# Varying a two-helix minibinder against ribosomal protein uS8

How does a small protein cover oily side chains when charged ones lie all around them? This site on the small ribosomal subunit protein uS8, from Otomorpha, posed that problem with its mix of aromatic rings, exposed backbone, lysines and aspartates. Every structure and every effect on binding described here was predicted by computer, and none was measured.

The target sequence: MVRMNVLADALKSINNAEKRGKRQVLLRPCSKVIVRFLTVMMKHGYIGEFEIIDDHRAGKIVVNLTGRLNKCGVISPRFDVQLKDLEKWQNNLLPSRQFGFIVLTTSAGIMDHEEARRKHTGGKILGFFF

The starting design: GEKPGRSVAQVERIKETLRLVMELLVKLAKLNLGKKKYKYFRKHIKKQMKEMNEELEERIREIRREQ

A model of the two together, with the target as the first chain:
Amino acid sequence: MVRMNVLADALKSINNAEKRGKRQVLLRPCSKVIVRFLTVMMKHGYIGEFEIIDDHRAGKIVVNLTGRLNKCGVISPRFDVQLKDLEKWQNNLLPSRQFGFIVLTTSAGIMDHEEARRKHTGGKILGFFF
Amino acid sequence: GEKPGRSVAQVERIKETLRLVMELLVKLAKLNLGKKKYKYFRKHIKKQMKEMNEELEERIREIRREQ
Repeated sequence: MVRMNVLADALKSINNAEKRGKRQVLLRPCSKVIVRFLTVMMKHGYIGEFEIIDDHRAGKIVVNLTGRLNKCGVISPRFDVQLKDLEKWQNNLLPSRQFGFIVLTTSAGIMDHEEARRKHTGGKILGFFF
Repeated sequence: GEKPGRSVAQVERIKETLRLVMELLVKLAKLNLGKKKYKYFRKHIKKQMKEMNEELEERIREIRREQ
């Protein structure tokens, strides 16, 4: 059931904060999927480090923003993508220096499409950032 | 650095990148979803694109008023 999508809400909060030039954003609740999505963005330098705050039960996340992130979002419904299809659209989408990332949920975890290619795994599309 | 201000050119590039990402996602969805789920996905993406484009157009109007 994804009627209240906490990941989508968190990414919307990040989009709004980056648009306004804020240096930090508070996300609530903390969830495993949110943390893993943020980790992929941080690894690529699109956001700064983030801190998980244990408050009550749901938790909070303080995310440092760098101003590099243009847009992030969730793709729903999730659908399976094969590595060969990913390679095709990567070549079509990013023929230039516009390096965006597709985030996948795979049997090996949540990762970007470049890592999935290196690990020779497909997965379900979860979201994107650029 | 400083509080980021986006130029009209930057907002236009964001619009174009978003369009390309969504076009390719629709293509991938067509390959991987059944007809019913694909129709729902495409309708959802079309609505999302309309909303995002209007937001970005409003931002451009805002920037031009400040010039």

The 67-residue binder laid its first helix across the target's Phe128, Phe130, Trp89 and Phe79, while its second helix reached the target's Lys71, Ile75 and Pro77. Each candidate was made from the best design so far and compared with it.

## E55L

Leucine replaced Glu55, a residue in the binder's second helix that grazed the target's Lys71. Predicted affinity was far lower, and the starting design stayed. The candidate could not be placed reliably on the target, so its contacts offered no explanation. An acid may simply suit the neighbourhood of a lysine better than a hydrocarbon does.

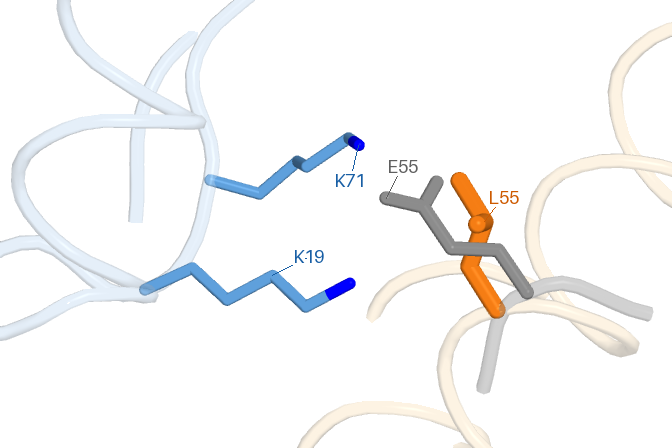
E55L beside the target's Lys19 and Lys71, with the old side chain in gray, the new one in orange and target residues in blue. These views use one predicted model apiece and draw its polar contacts as dashes; a bond that most other predictions lack is treated as absent in the text.

## L24I

In the binder's first helix, Leu24 rested against the target's Trp89, Asn92 and Leu93. Exchanging it for isoleucine left predicted affinity about the same, and leucine was retained. Ile24 still reached Trp89 and Leu93, which suggested that this patch tolerated either branching pattern.

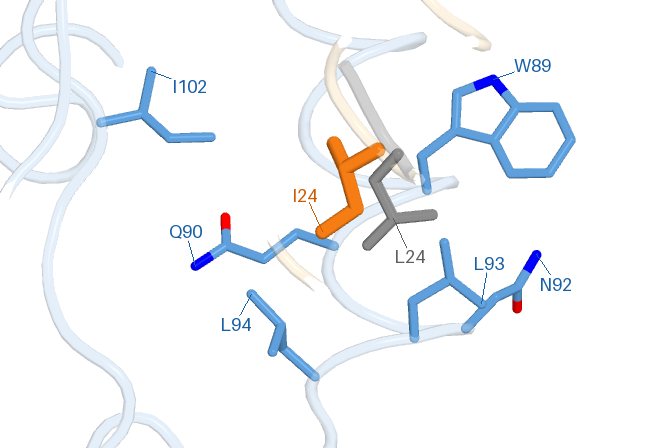
L24I among the target's Trp89, Asn92 and Leu93.

## R59E

Arg59, in the binder's second helix, had no lasting contact with the target, and this candidate reversed its charge with glutamate. The modelled interaction got much stronger, making this the best design so far.

Glu59 lay against the target's Lys19. Elsewhere, the binder's Ile45 gained contact with the target's Ile75, and the binder's Met52 with the target's Phe128. Removing a positive charge near Lys19 probably relieved repulsion and let the helix settle.

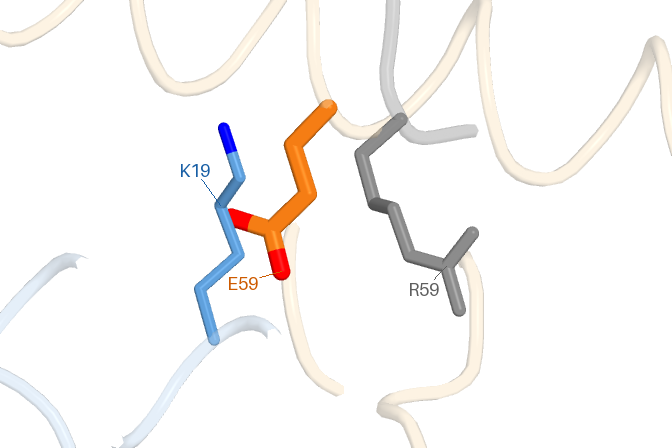
R59E next to the target's Lys19.

## L20Y

Tyrosine took the place of the binder's Leu20, a first-helix residue without a consistent partner on the target. Predicted affinity hardly moved, so the replacement was set aside. The ring reached the target's Asn92, Leu93 and Phe99, but those added contacts brought no evident benefit.

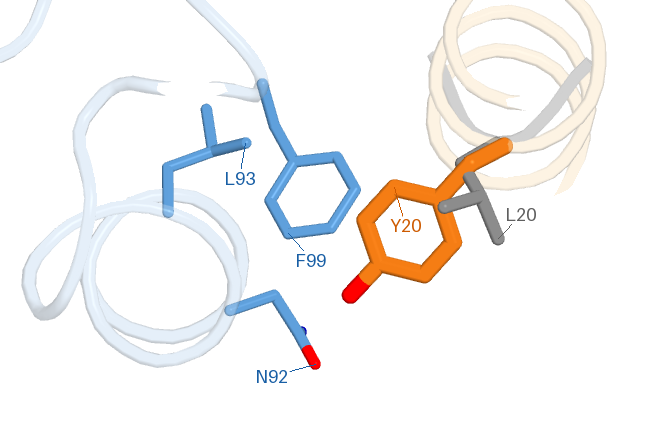
L20Y with the target's Asn92, Leu93 and Phe99.

## M52L

The binder's Met52, which touched the target's Lys71 and Phe128 from the second helix, became leucine. The modelled interaction got weaker, and methionine stayed. Leu52 only brushed Lys71 and no longer met Phe128. Both side chains are hydrophobic, but the longer, unbranched methionine was probably better able to span the gap.

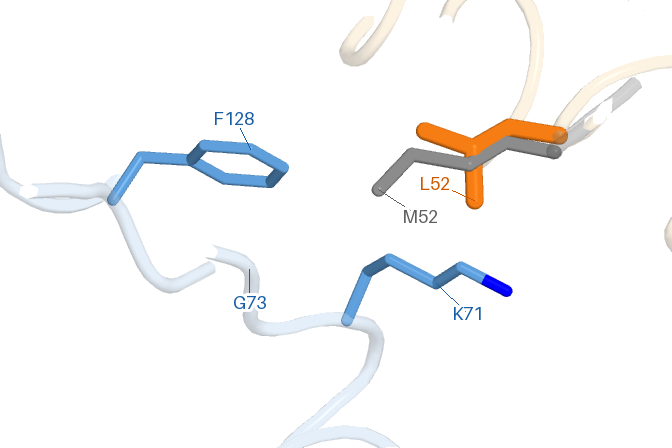
M52L near the target's Lys71, Gly73 and Phe128.

## N32R

At the end of the binder's first helix, Asn32 touched the target's Asp80 and Val81 and hydrogen-bonded to its Asp85. With arginine there, predicted affinity was essentially unchanged, and asparagine remained. Arg32 formed a salt bridge with Asp85 and a hydrogen bond with the target's Gln82. Water competes for such surface pairings, so these may have been worth no more than the contacts they displaced.

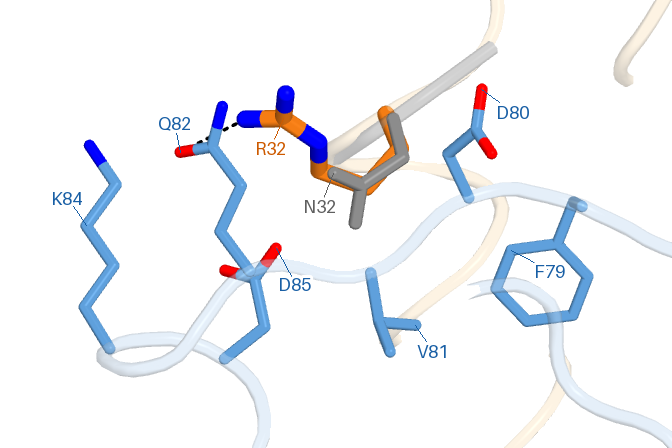
N32R with the target's Asp80, Val81, Gln82 and Asp85.

## V21A/N32E

Two first-helix replacements came together. The binder's Val21, which sat against the target's Phe128 and Phe130, became alanine, and its Asn32, hydrogen-bonded to the target's Asp85, became glutamate. Predicted affinity was lower, and neither was kept.

Ala21 lost touch with both rings, and the binder's Met52 also left Phe128. Glu32 met the target's Phe79 and Val81 and bonded to its Gln82 backbone, but brought a negative charge close to Asp85. Lost packing, repulsion or both could have been responsible.

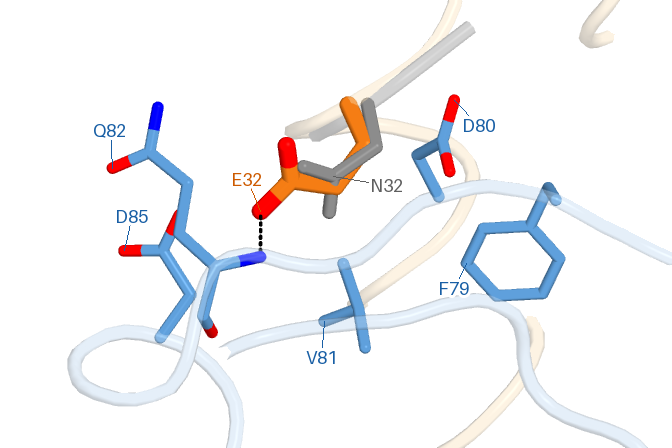
N32E among the target's Phe79, Val81, Gln82 and Asp85.

## I45L/E59Q

In the binder's second helix, Ile45 became leucine and Glu59 became glutamine. They had touched the target's Ile75 and Lys19, respectively. The modelled interaction was about as strong as before, and the pair was not adopted.

Leu45 only skimmed Ile75, and the binder's Glu55 lost a salt bridge to the target's Lys12, but Gln59 stayed against Lys19. Although it was not tried alone, this neutral residue hinted that removing arginine had mattered more than adding an acid.

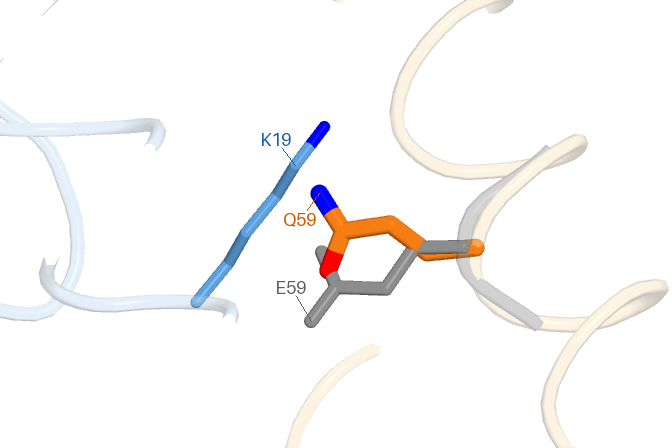
E59Q beside the target's Lys19.

## L24A

The binder's Leu24, lying against the target's Trp89, Asn92 and Leu93, was trimmed to alanine. Predicted affinity held level, and the best design so far stood. Ala24 still touched Trp89 and Leu93, while neighbouring contacts shifted. The helix perhaps ran close enough here for a methyl group to suffice.

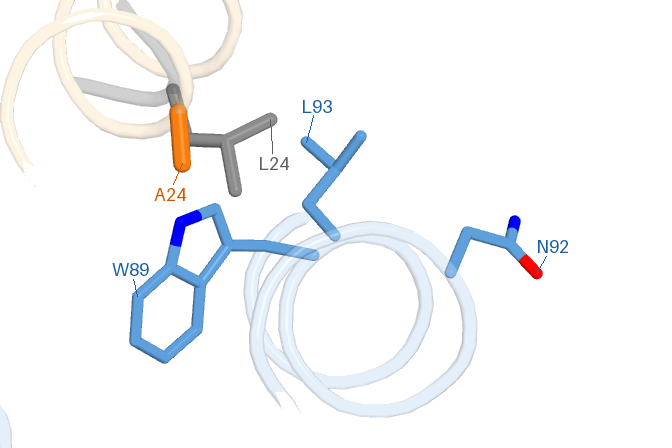
L24A with the target's Trp89, Asn92 and Leu93.

## K3Q/Y40I

Glutamine replaced Lys3, which touched the target's Gly67 from the binder's opening loop, and isoleucine replaced Tyr40, which met the target's Pro77 from the second helix. There was no clear change in predicted affinity, and neither was carried forward.

Gln3 made hydrogen bonds to the target's backbone at Gly21, Leu65 and Gly67, whereas Ile40 lost contact with the target. A gain and a loss may have cancelled, or both may have mattered little.

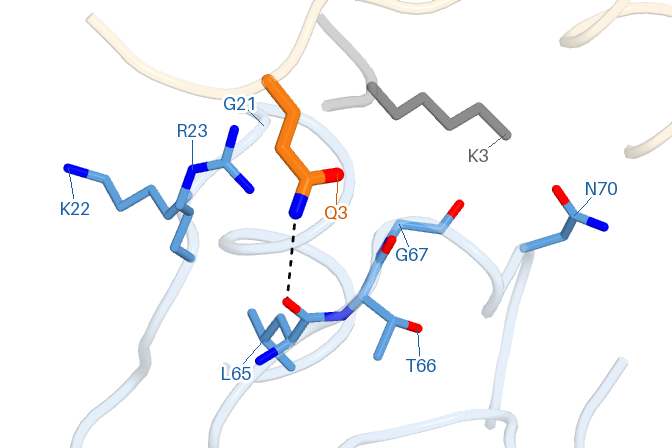
K3Q near the target's Gly21, Arg23, Leu65, Thr66 and Gly67.

## K3R

Here the binder's Lys3, still beside the target's Gly67, became arginine. Predicted affinity was higher, and K3R joined R59E in the best design so far.

Arg3 paired its backbone with that of the target's Gly21 and hydrogen-bonded to the target's backbone at Leu65 and Thr66. Arginine's flat tip is well suited to backbone carbonyls, and that fit plausibly outweighed the like charge of the target's nearby Arg23.

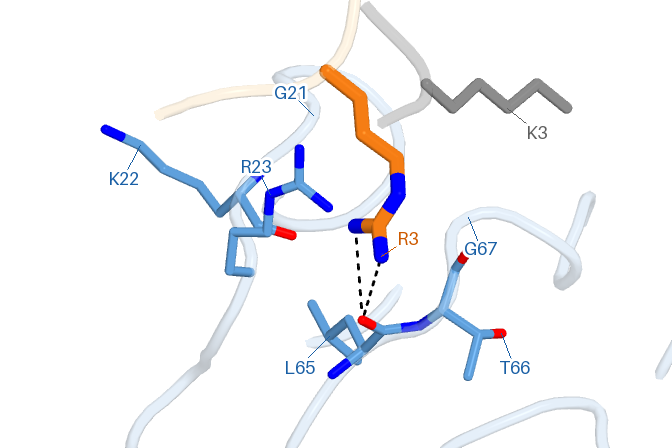
K3R with the target's Gly21, Arg23, Leu65 and Thr66, the old binder overlaid on the new pose.

## L24A

In the updated binder, Leu24 touched only the target's Trp89, and alanine was tried again. The modelled interaction got neither clearly stronger nor weaker, so leucine stayed. Ala24 met the target's Trp89 and Leu93, and the binder's Leu25 picked up the target's Ile102. Bulk at position 24 again seemed dispensable.

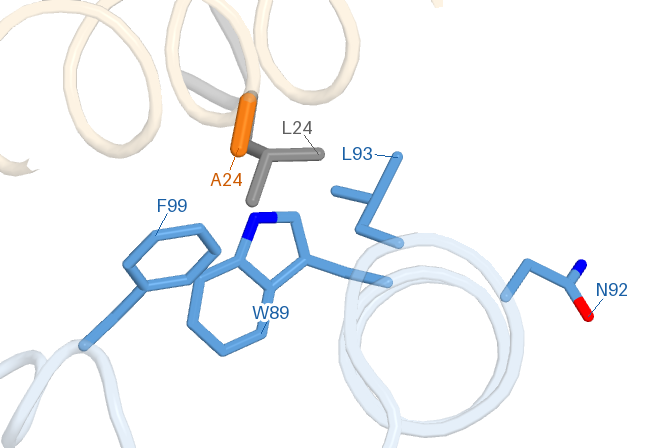
L24A among the target's Trp89, Asn92, Leu93 and Phe99.

## L31W/N32Y

This candidate put tryptophan and tyrosine at the end of the binder's first helix, where Leu31 had grazed the target's Asp85 and Asn32 had hydrogen-bonded to it. The modelled interaction weakened, and both were dropped.

Trp31 reached the target's Lys88, and Tyr32 touched Asp85 without the hydrogen bond. Farther along the helix, the binder's Val21 lost the target's Phe130. The large rings may have nudged the helix out of position, though neither could be blamed individually.

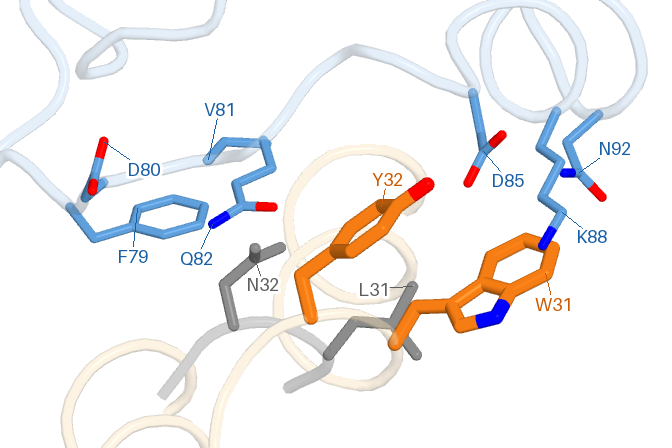
L31W/N32Y near the target's Asp80, Asp85 and Lys88.

## F41V

From the binder's second helix, Phe41 covered the target's Ile75, Pro77 and Phe79. Replacing it with valine gave higher predicted affinity, and this candidate became the best design so far.

Val41 kept only Phe79, but new hydrogen bonds ran from the binder's Asn32 and Gln48 to the target's backbone at Gln82 and Ser76, respectively. The smaller side chain may have allowed a closer approach to this target loop.

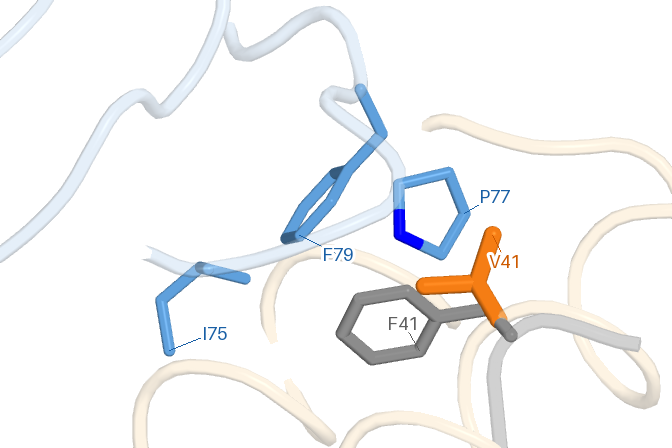
F41V with the target's Ile75, Pro77 and Phe79.

## L24A

The binder's Leu24 now touched the target's Trp89, Gln90, Leu93 and Ile102. Shortening it to alanine made little difference to predicted affinity, and leucine was kept. Ala24 retained Trp89 and Leu93, while the binder's Leu28 gained contact with Trp89, possibly compensating.

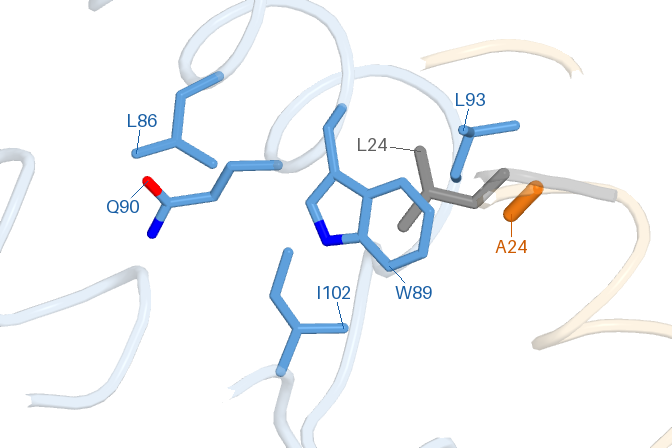
L24A beside the target's Trp89, Gln90, Leu93 and Ile102.

## N32A/M49F

The binder's Asn32, which touched the target's Asp80 and Val81 and bonded to its Gln82 backbone, became alanine. In the binder's second helix, Met49 had no regular target partner and became phenylalanine. The modelled interaction got stronger, and both replacements were kept.

Ala32 stayed against Val81, while Phe49 reached the target's Ile75 and Phe128, both of which the binder's Met22 gave up. The binder's Thr17 also gained a hydrogen bond to the target's Arg97. An aromatic ring plausibly suited that hydrophobic patch, but neither replacement was tried alone.

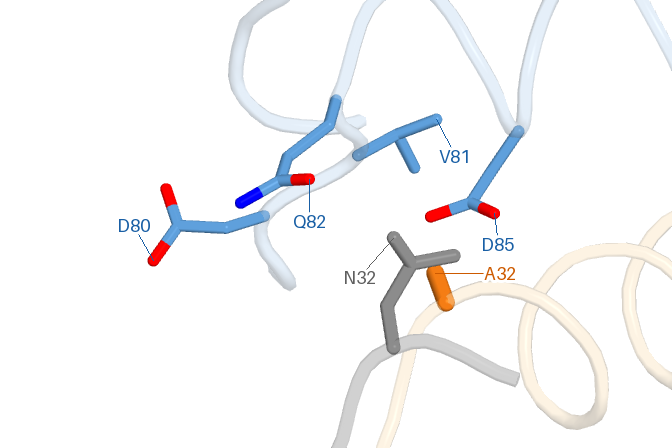
N32A with the target's Asp80, Val81, Gln82 and Asp85.

## The resulting design

The best design overall carried K3R/N32A/F41V/M49F/R59E. Its interface was modelled with confidence, and its predicted affinity was far higher than that of the start.

Its sequence: GERPGRSVAQVERIKETLRLVMELLVKLAKLALGKKKYKYVRKHIKKQFKEMNEELEEEIREIRREQ

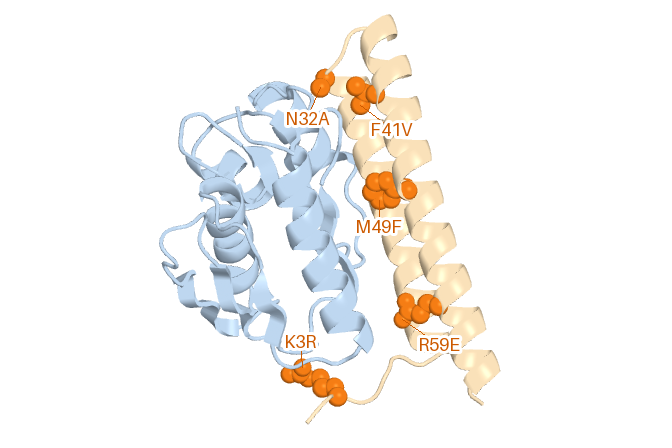
The whole final complex, with the target in pale blue, the binder in pale orange and side chains that differ from the start as orange spheres.

## What this target wants from a binder

The predictions favored a hydrophobic centre, with the binder's Ile14, Leu18, Val21, Phe49 and Met52 covering the patch around the target's Phe128 and Phe130. Shape mattered: methionine was preferred to leucine at binder position 52, and valine to phenylalanine at 41. Position 24 accepted leucine, isoleucine or alanine.

Around that centre, they favored arginine at binder position 3 to engage the target's backbone, glutamate at 55 near the target's Lys71, and glutamate or perhaps glutamine at 59 near its Lys19. They argued against arginine at 59 and leucine at 55. Less certainly, because those replacements came in pairs, they also discouraged shrinking the binder's Val21, placing an acid at 32, or putting large rings at both 31 and 32.